Q: The target is a bacterial NTF2 domain-containing protein, or possibly one domain of it, with this sequence: MIDFDSAKAACEAYVRCLTESDLEALLDLFADDAAIEDPVGTDWREGKEVLRAFYAEACQGVAKAELTGNPRVAGNEVAFPFNVTAGAPGQQVVINIIDIFKFNEDGKIATMRAFWGPNNMAS

The starting binder is a nanobody: EVQLVESGGGLVQPGGSLRLSCAASGFTFSKYVMSWVRQAPGKGLEWIGTIIGEEWALYNPSLKSLVTISRDNSKNTLYLQMNSLRAEDTATYYCAAKKDWGLNFYTLNFDYWGQGTTVTVSS

Folding the sequences together gives this model.
Amino acid sequence: MIDFDSAKAACEAYVRCLTESDLEALLDLFADDAAIEDPVGTDWREGKEVLRAFYAEACQGVAKAELTGNPRVAGNEVAFPFNVTAGAPGQQVVINIIDIFKFNEDGKIATMRAFWGPNNMAS
Amino acid sequence: EVQLVESGGGLVQPGGSLRLSCAASGFTFSKYVMSWVRQAPGKGLEWIGTIIGEEWALYNPSLKSLVTISRDNSKNTLYLQMNSLRAEDTATYYCAAKKDWGLNFYTLNFDYWGQGTTVTVSS
């Protein structure tokens, strides 16, 4: 079981690392064999080297990521709402996202699922 | 070899409509996210929109009311419908493909690019 403060700290670190393009700190949140489904309904990306490539590119385009509500913790999982502002100035979009992190016994993210789609995107 | 070939460009009067096509070959079309991007003379690239599968399209919010993206996976073809065209819509229009997508779809780092088709909106 993960405690609330630890889960919340992981959510805060995730959005901070995206905003600051702190790729190594971002990857340190994940287990070595972690997998992500982003957005839900697409192929899983598995393993830290695949995640490194994905987040390196994503960080280049993210202007800001910020929590929009309090995280919800149950068992070894946290669900949290956040927004990503992405793209070049004058062409930015805002994506409303809910992520679910599932933690392993070491408190690292083992899986992440990101809920967003066409109805969650605005300028 | 991978090919993306745009067609349907040309001269159109202000207020008119135009439908562009992009024929794809050399890869598994249905597994790729497809995008339209344009470049007006003397300007940078502008992301128009991205379609995932046949029903899930994301649009640049500034263009959303003017364009519709669709695809036909059985014909390996991407479409862009443009309406109420204005002189500022004069540009070269490119289709592009990306396999690894999610938060990075708007970074314009595509695996494959078409050669472009030119649209001129002029009276």
């Amino acid at each position: 079981m993960i405690d609330f403060d630890s889960a919340k700290a992981a959510c805060e670190a995730y959005v901070r690392c995206l905003t600051e393009s702190d790729l190594e700190a971002l990857l340190d949140l994940f287990a070595d064999d972690a997998a992500i489904e982003d957005p839900v309904g697409t192929d899983w990306r598995e393993g830290k080297e695949v995640l490194r490539a994905f987040y390196a590119e994503a960080c280049q385009g993210v202007a800001k990521a910020e929590l929009t509500g309090n995280p919800r913790v149950a068992g070894n999982e946290v669900a949290f709402p956040f927004n990503v502002t992405a793209g070049a100035p004058g062409q930015q979009v805002v994506i409303n996202i809910i992520d679910i992190f599932k933690f392993n016994e070491d408190g690292k993210i083992a899986t992440m699922r990101a809920f967003w789609g066409p109805n969650n995107m605005a300028s | 070899e991978v090919q993306l070939v745009e067609s349907g460009g040309g001269l159109v009067q202000p207020g008119g409509s135009l439908r562009l096509s992009c024929a794809a070959s050399g890869f598994t079309f249905s597994k790729y996210v497809m995008s339209w991007v344009r470049q007006a003379p003397g300007k940078g690239l502008e992301w128009i929109g991205t379609i995932i599968g046949e029903e899930w399209a994301l649009y640049n919010p500034s263009l959303k009311s003017l364009v519709t993206i669709s695809r036909d996976n059985s014909k390996n073809t991407l479409y862009l419908q443009m309406n109420s065209l204005r002189a500022e819509d004069t540009a070269t229009y490119y289709c592009a493909a990306k396999k690894d997508w999610g938060l990075n779809f708007y970074t314009l780092n595509f695996d494959y690019w078409g050669q472009g088709t030119t649209v001129t909106v002029s009276s």

Where is the site on the target?

A: It spans helical residues such as Phe54, Glu57 and Ala58, strand residues such as Ala86, Val93 and Ile95, and loops carrying Pro39, Arg45, Trp116 and Met121. Numbering is sequential along each chain and follows no antibody scheme. All structures and binding effects here come from computation, not measurement.

Q: Call the best design so far the template, and build each variant on it. Is the F105R+N109G variant predicted to bind less or more avidly than the starting template?

A: Far less avidly. In the binder's CDR3, Phe105 rests against target Ile95, Trp116 and Met121, while Asn109 hydrogen-bonds to target Glu57. The variant cannot be placed reliably on the target, so its contacts are unknown. A charge probably suits that hydrophobic patch poorly, but the edits are not separated.

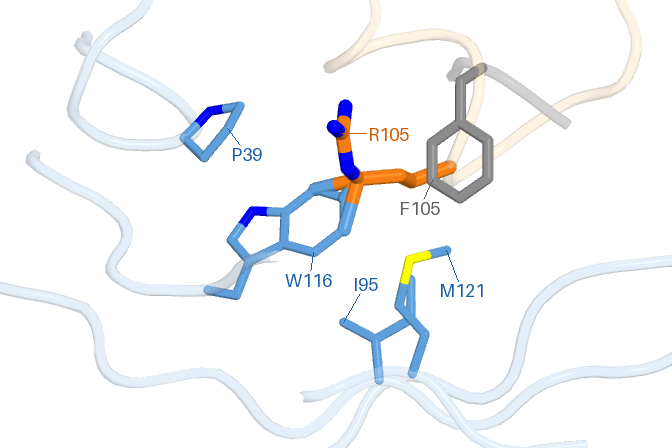
F105R is shown with target Pro39, Ile95, Trp116 and Met121, the old side chain in gray, the new in orange and target residues in blue. Throughout, dashed lines are the polar contacts of just the one model drawn; the text goes by what most predictions agree on, which may be fewer bonds.

Q: Does K98H+D100Y+G102E+L103R disrupt association with the target?

A: Yes, predicted association weakens. The binder loses the salt bridges from Lys98 to target Glu57 and from Asp100 to target Arg45, and its Glu102 only grazes the surface. Binder Arg103 gains a salt bridge to target Asp38 and meets Ile97 and Trp116, but this apparently cannot repay the losses, which include binder Thr107's hydrogen bond to Glu57.

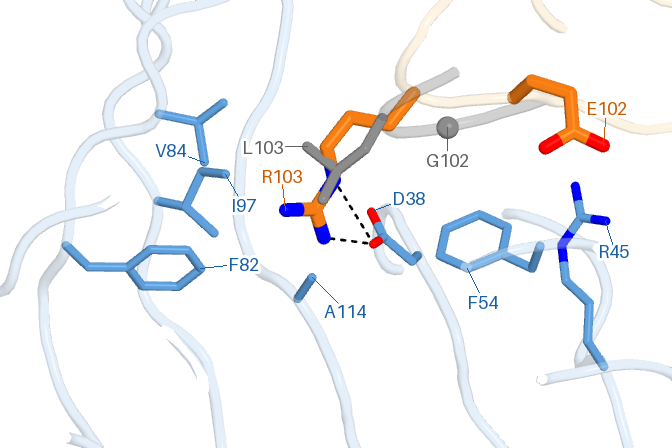
L103R and G102E are shown with target residues including Asp38, Arg45, Phe54 and Ile97.

Q: Good or bad for binding: A57L+W101Y+Y106H+N109R?

A: Neither, by prediction, so the template stays. Binder Tyr101 keeps the backbone hydrogen bond to target Arg45, His106 adds a bond to the backbone of target Ala58, and Leu103 gains hydrophobic contacts. Binder Arg109 loses the hydrogen bond to target Glu57, and Leu57 remains peripheral. Gains and losses may cancel.

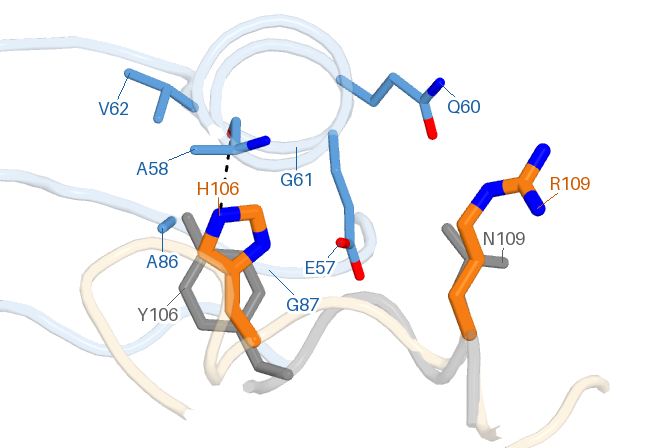
Y106H and N109R are shown with target Glu57, Ala58, Gln60, Gly61 and Ala86.

Q: Following F105K, how does the binder compare with the template?

A: It is predicted to bind worse. Lysine holds no lasting contact where the binder's phenylalanine lay against target Ile95, Trp116 and Met121. This edit stands alone, so the cost belongs to it, probably because a flexible, charged chain cannot replace a ring on a nonpolar surface.

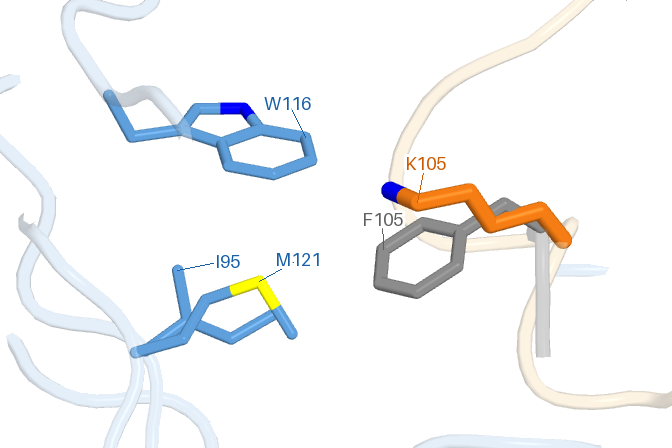
F105K is shown with target Ile95, Trp116 and Met121.

Q: Suppose I introduce D100E+Y106F. What happens to binding?

A: Predicted binding increases, and this becomes the template. Binder Glu100 keeps the salt bridge to target Arg45. Binder Tyr106 lay against target Gly61 and Ala86, whereas Phe106 reaches Ala86, Val93, Ile95 and Met121. Meanwhile binder Phe105 gives up Ile95 and Trp116. Losing the hydroxyl plausibly lets the ring at 106 settle into the hydrophobic patch, though neither edit is tested alone.

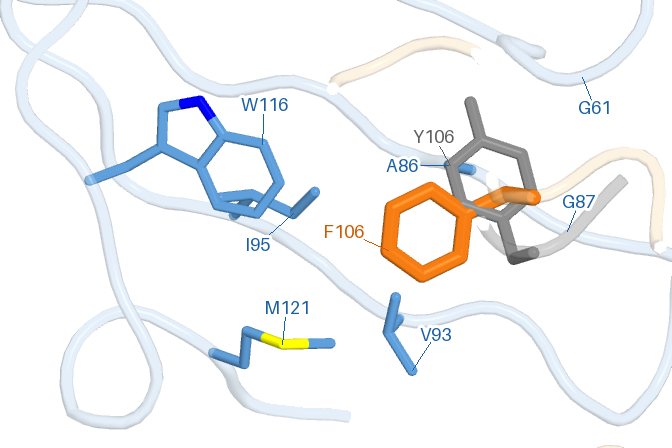
Y106F is shown with target Gly61, Ala86, Val93, Ile95 and Met121.

Q: What happens to binding in the L58D+N104Y variant?

A: It is predicted to fall sharply, and the binder shifts on the target. In CDR2, Leu58 covers target Pro118 and Met121, while Asp58 instead hydrogen-bonds to target Ser123. Binder Tyr104 still meets target Phe54 and Glu57 but lacks asparagine's hydrogen bond to Glu57, and binder Thr107 loses its own bond there. Lost nonpolar cover, added bulk or both could be responsible.

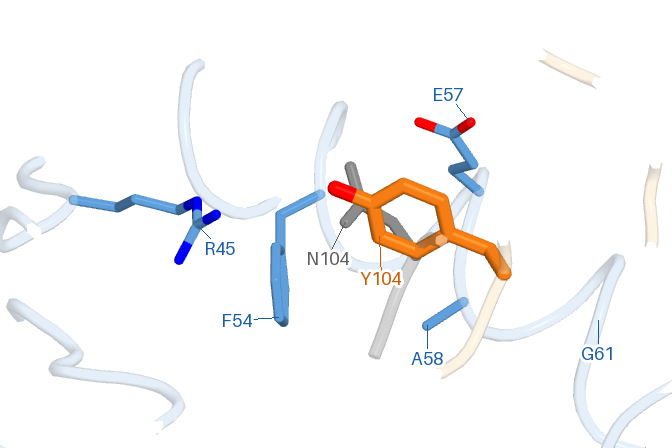
N104Y is shown with target Arg45, Phe54, Glu57, Ala58 and Gly61.

Q: Does the K98H+N109Y variant bind less or more avidly than the template?

A: Less avidly, as modelled. Binder His98 only brushes target Glu57, where lysine made a salt bridge, and binder Thr107 lets go of Glu57 too. Binder Asn109 is already marginal in this template, and tyrosine finds no stable partner. The looser hold on Glu57 is the likeliest explanation.

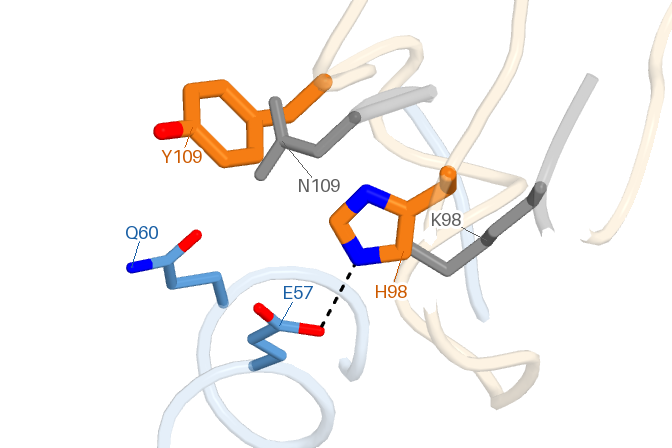
N109Y and K98H are shown with target Glu57 and Gln60.

Q: Does N109R alone disrupt association?

A: No, predicted association is essentially unaffected, and the template stays. Binder Arg109 lies against target Glu57 and hydrogen-bonds to Gln60, both of which asparagine only skimmed. The contacts do not explain why this brings no gain.

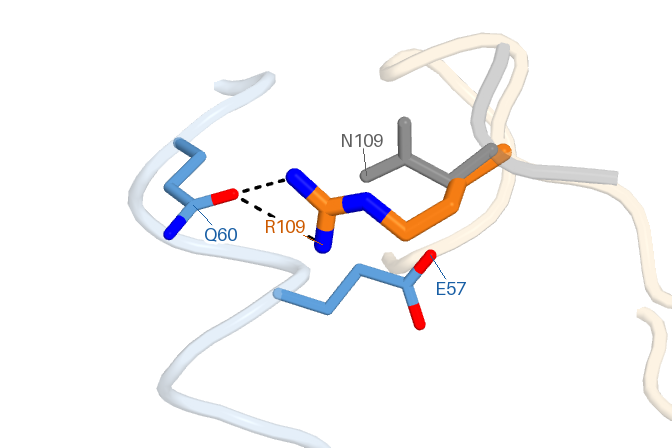
N109R is shown with target Glu57 and Gln60.

Q: Good or bad for binding: L58T+W101I+N104R+N109V?

A: Very bad, by prediction. Binder Thr58 loses target Pro118, and Ile101 loses target Trp116 and the backbone hydrogen bond to Arg45. Binder Val109 meets target Glu57, and Arg104 forms a salt bridge with it but also sits near the positive Arg45. Repulsion and lost packing may outweigh the new bridge.

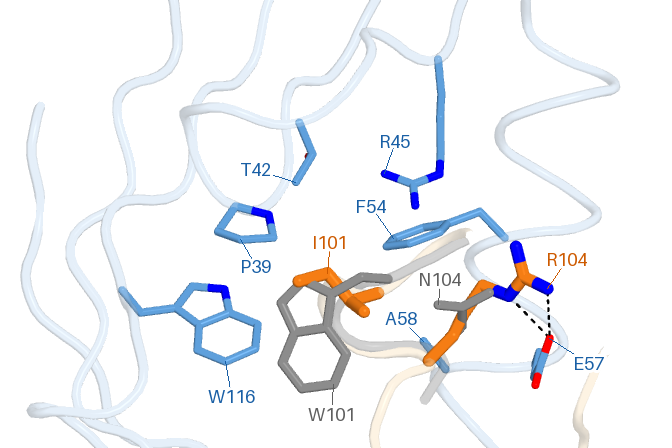
N104R and W101I are shown with target Pro39, Arg45, Phe54, Glu57 and Trp116.

Q: Following L58I+N104F+F106R+N109V, how does the binder compare with the template?

A: It is expected to bind far worse. Binder Arg106 leaves target Ala86, Ile95 and Met121 and hydrogen-bonds to the backbone of Gln91 and Gln92. Binder Phe104 moves off target Phe54 and Glu57 toward Val62 and Ala86, Ile58 loses target Pro118, and Val109 stays marginal. Uncovering the hydrophobic patch is a plausible cost, though no edit can be singled out.

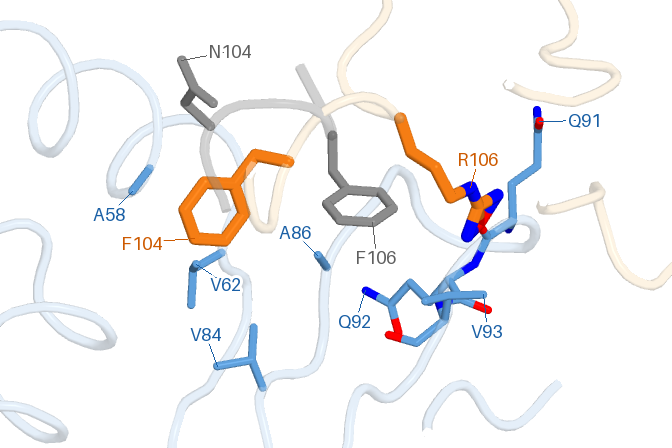
F106R and N104F are shown with target Val62, Ala86, Gln91, Gln92 and Val93.

Q: Suppose I introduce W101F. What happens to binding?

A: Computed binding increases, and the edit joins the template. Like tryptophan, binder Phe101 contacts target Pro39 and Trp116 and makes a backbone hydrogen bond to Arg45. Elsewhere, binder Phe106 gains target Trp116 and binder Pro61 gains Met121, while binder Trp47 loses a backbone hydrogen bond to target Gln91. The smaller ring may let its neighbors seat better.

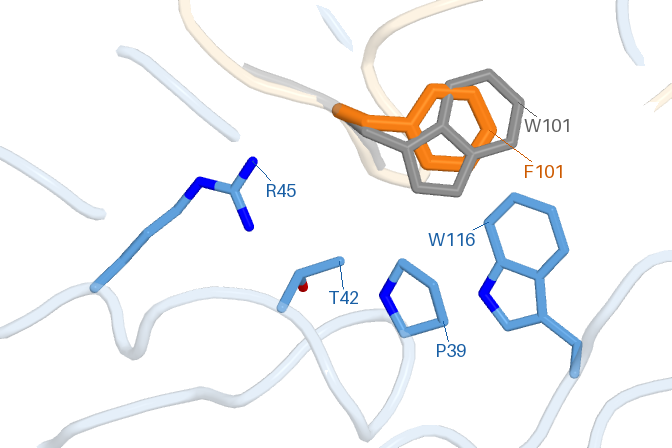
W101F is shown with target Pro39, Thr42, Arg45 and Trp116.

Q: What happens to binding in the E55D+A57P+L103I+T107S variant?

A: It is predicted to stay put, so these edits are not kept. Binder positions 55 and 57 have little to do with the target before or after. Binder Ile103 keeps target Val84 and trades Val62 for Asp38 and Phe54, while Ser107 preserves the hydrogen bond to target Glu57. Similar chemistry at the contacting positions seems to be tolerated.

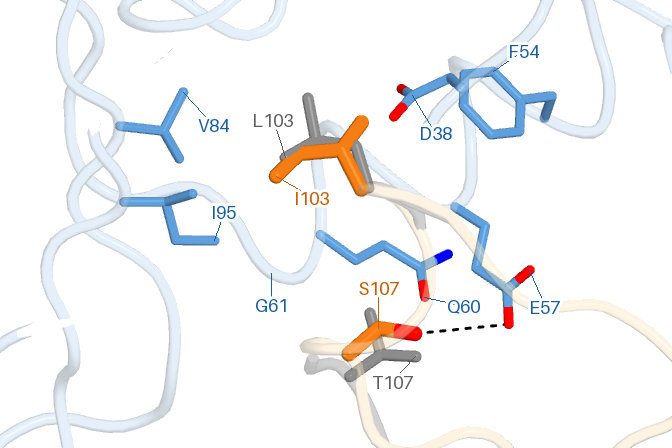
L103I and T107S are shown with target Asp38, Phe54, Glu57, Gln60 and Val84.

Q: Does the F101R+N104E+F106I+T107Q variant bind less or more avidly?

A: Far less avidly, in the prediction. Binder Arg101 gains a salt bridge to target Asp43 but approaches the like-charged Arg45, and binder Glu104 has the same problem with target Glu57. Binder Ile106 retains only target Ala86 from the ring's patch, and Gln107 bonds to the backbone of Glu57. Repulsion and lost hydrophobic contact probably both contribute.

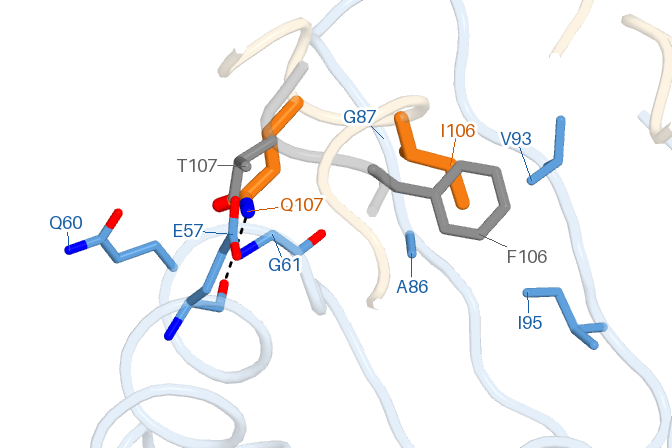
F106I and T107Q are shown with target Glu57, Gln60, Ala86, Val93 and Ile95.

Q: Does N104A disrupt association?

A: Yes, modelled association weakens. Binder Ala104 still touches target Glu57 but loses the hydrogen bond to it, along with contact with Phe54 and Ala58. Binder Leu103 also moves from target Val62 and Val84 to Trp116, which binder Phe106 loses. In this template, asparagine seems to help position the loop.

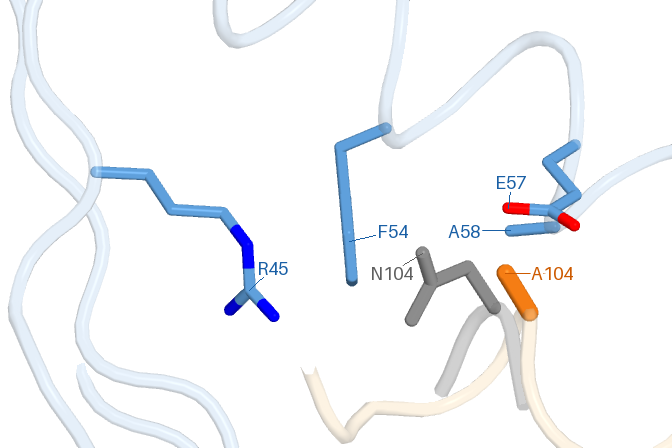
N104A is shown with target Arg45, Phe54, Glu57 and Ala58.

Q: Good or bad for binding: L58Y+K98R+N104A+T107S?

A: Good, by prediction, and all these edits enter the template. Binder Tyr58 adds target Trp116 and Gly117 to Pro118 and Met121. Binder Arg98 keeps the salt bridge to target Glu57, and Ser107 keeps the hydrogen bond. Here binder Ala104 holds on to target Phe54 and Ala58, while Leu103 gains target Leu18, Phe54 and a backbone hydrogen bond to Asp38. Since N104A alone is unfavorable, its companions apparently offset or remove its cost. Tyrosine's broader contact is a candidate, but it is not isolated.

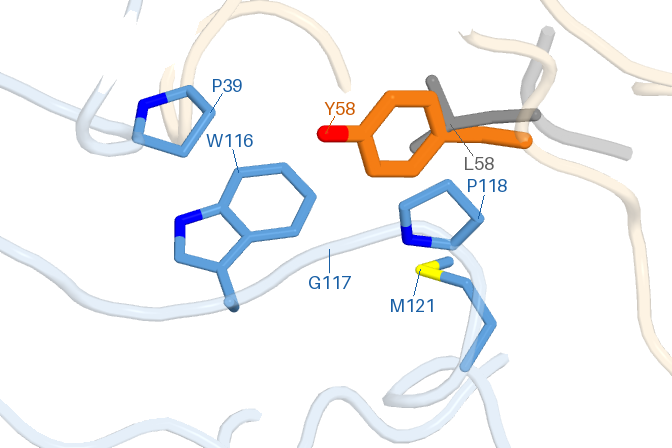
L58Y is shown with target Pro39, Trp116, Gly117, Pro118 and Met121.

Q: Which design is best overall?

A: This last template, which carries L58Y+K98R+D100E+W101F+N104A+Y106F+T107S and is predicted to bind far better than the start, with a confidently modelled interface. Its sequence is: EVQLVESGGGLVQPGGSLRLSCAASGFTFSKYVMSWVRQAPGKGLEWIGTIIGEEWAYYNPSLKSLVTISRDNSKNTLYLQMNSLRAEDTATYYCAARKEFGLAFFSLNFDYWGQGTTVTVSS

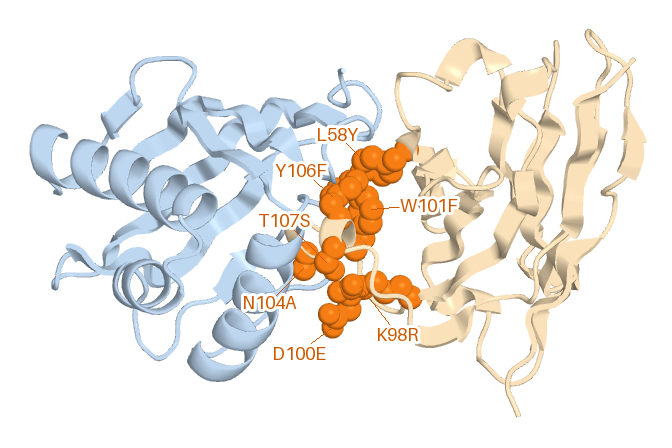
The whole final complex is shown with the target in pale blue, the binder in pale orange and side chains that differ from the start as orange spheres.

Q: What does this target want from a binder?

A: The predictions favor aromatic rings on its nonpolar surfaces: binder Phe106 on the patch around target Val93, Ile95 and Met121, Phe101 against target Pro39 and Trp116, and Tyr58 along the target loop around Pro118. Among these gains, only W101F is isolated. An aliphatic residue suits binder position 103, near target Phe54 and Val84.

They also favor partners for the target's charges: lysine or arginine at binder 98 and a small hydroxyl side chain at 107 for target Glu57, and an acid at binder 100 for target Arg45. Binder 104 does best with asparagine or, in suitable company, alanine, while extra contacts from 109 bring no evident benefit.

They disfavor a positive charge at binder 105, at least in the starting design. On the less certain evidence of combined edits, they also argue against histidine at 98, bulky or charged residues at 104, removing the ring at 101 or 106, and aspartate, threonine or isoleucine at 58. A new salt bridge or hydrogen bond is not expected to make up for losing the established ones or the hydrophobic packing.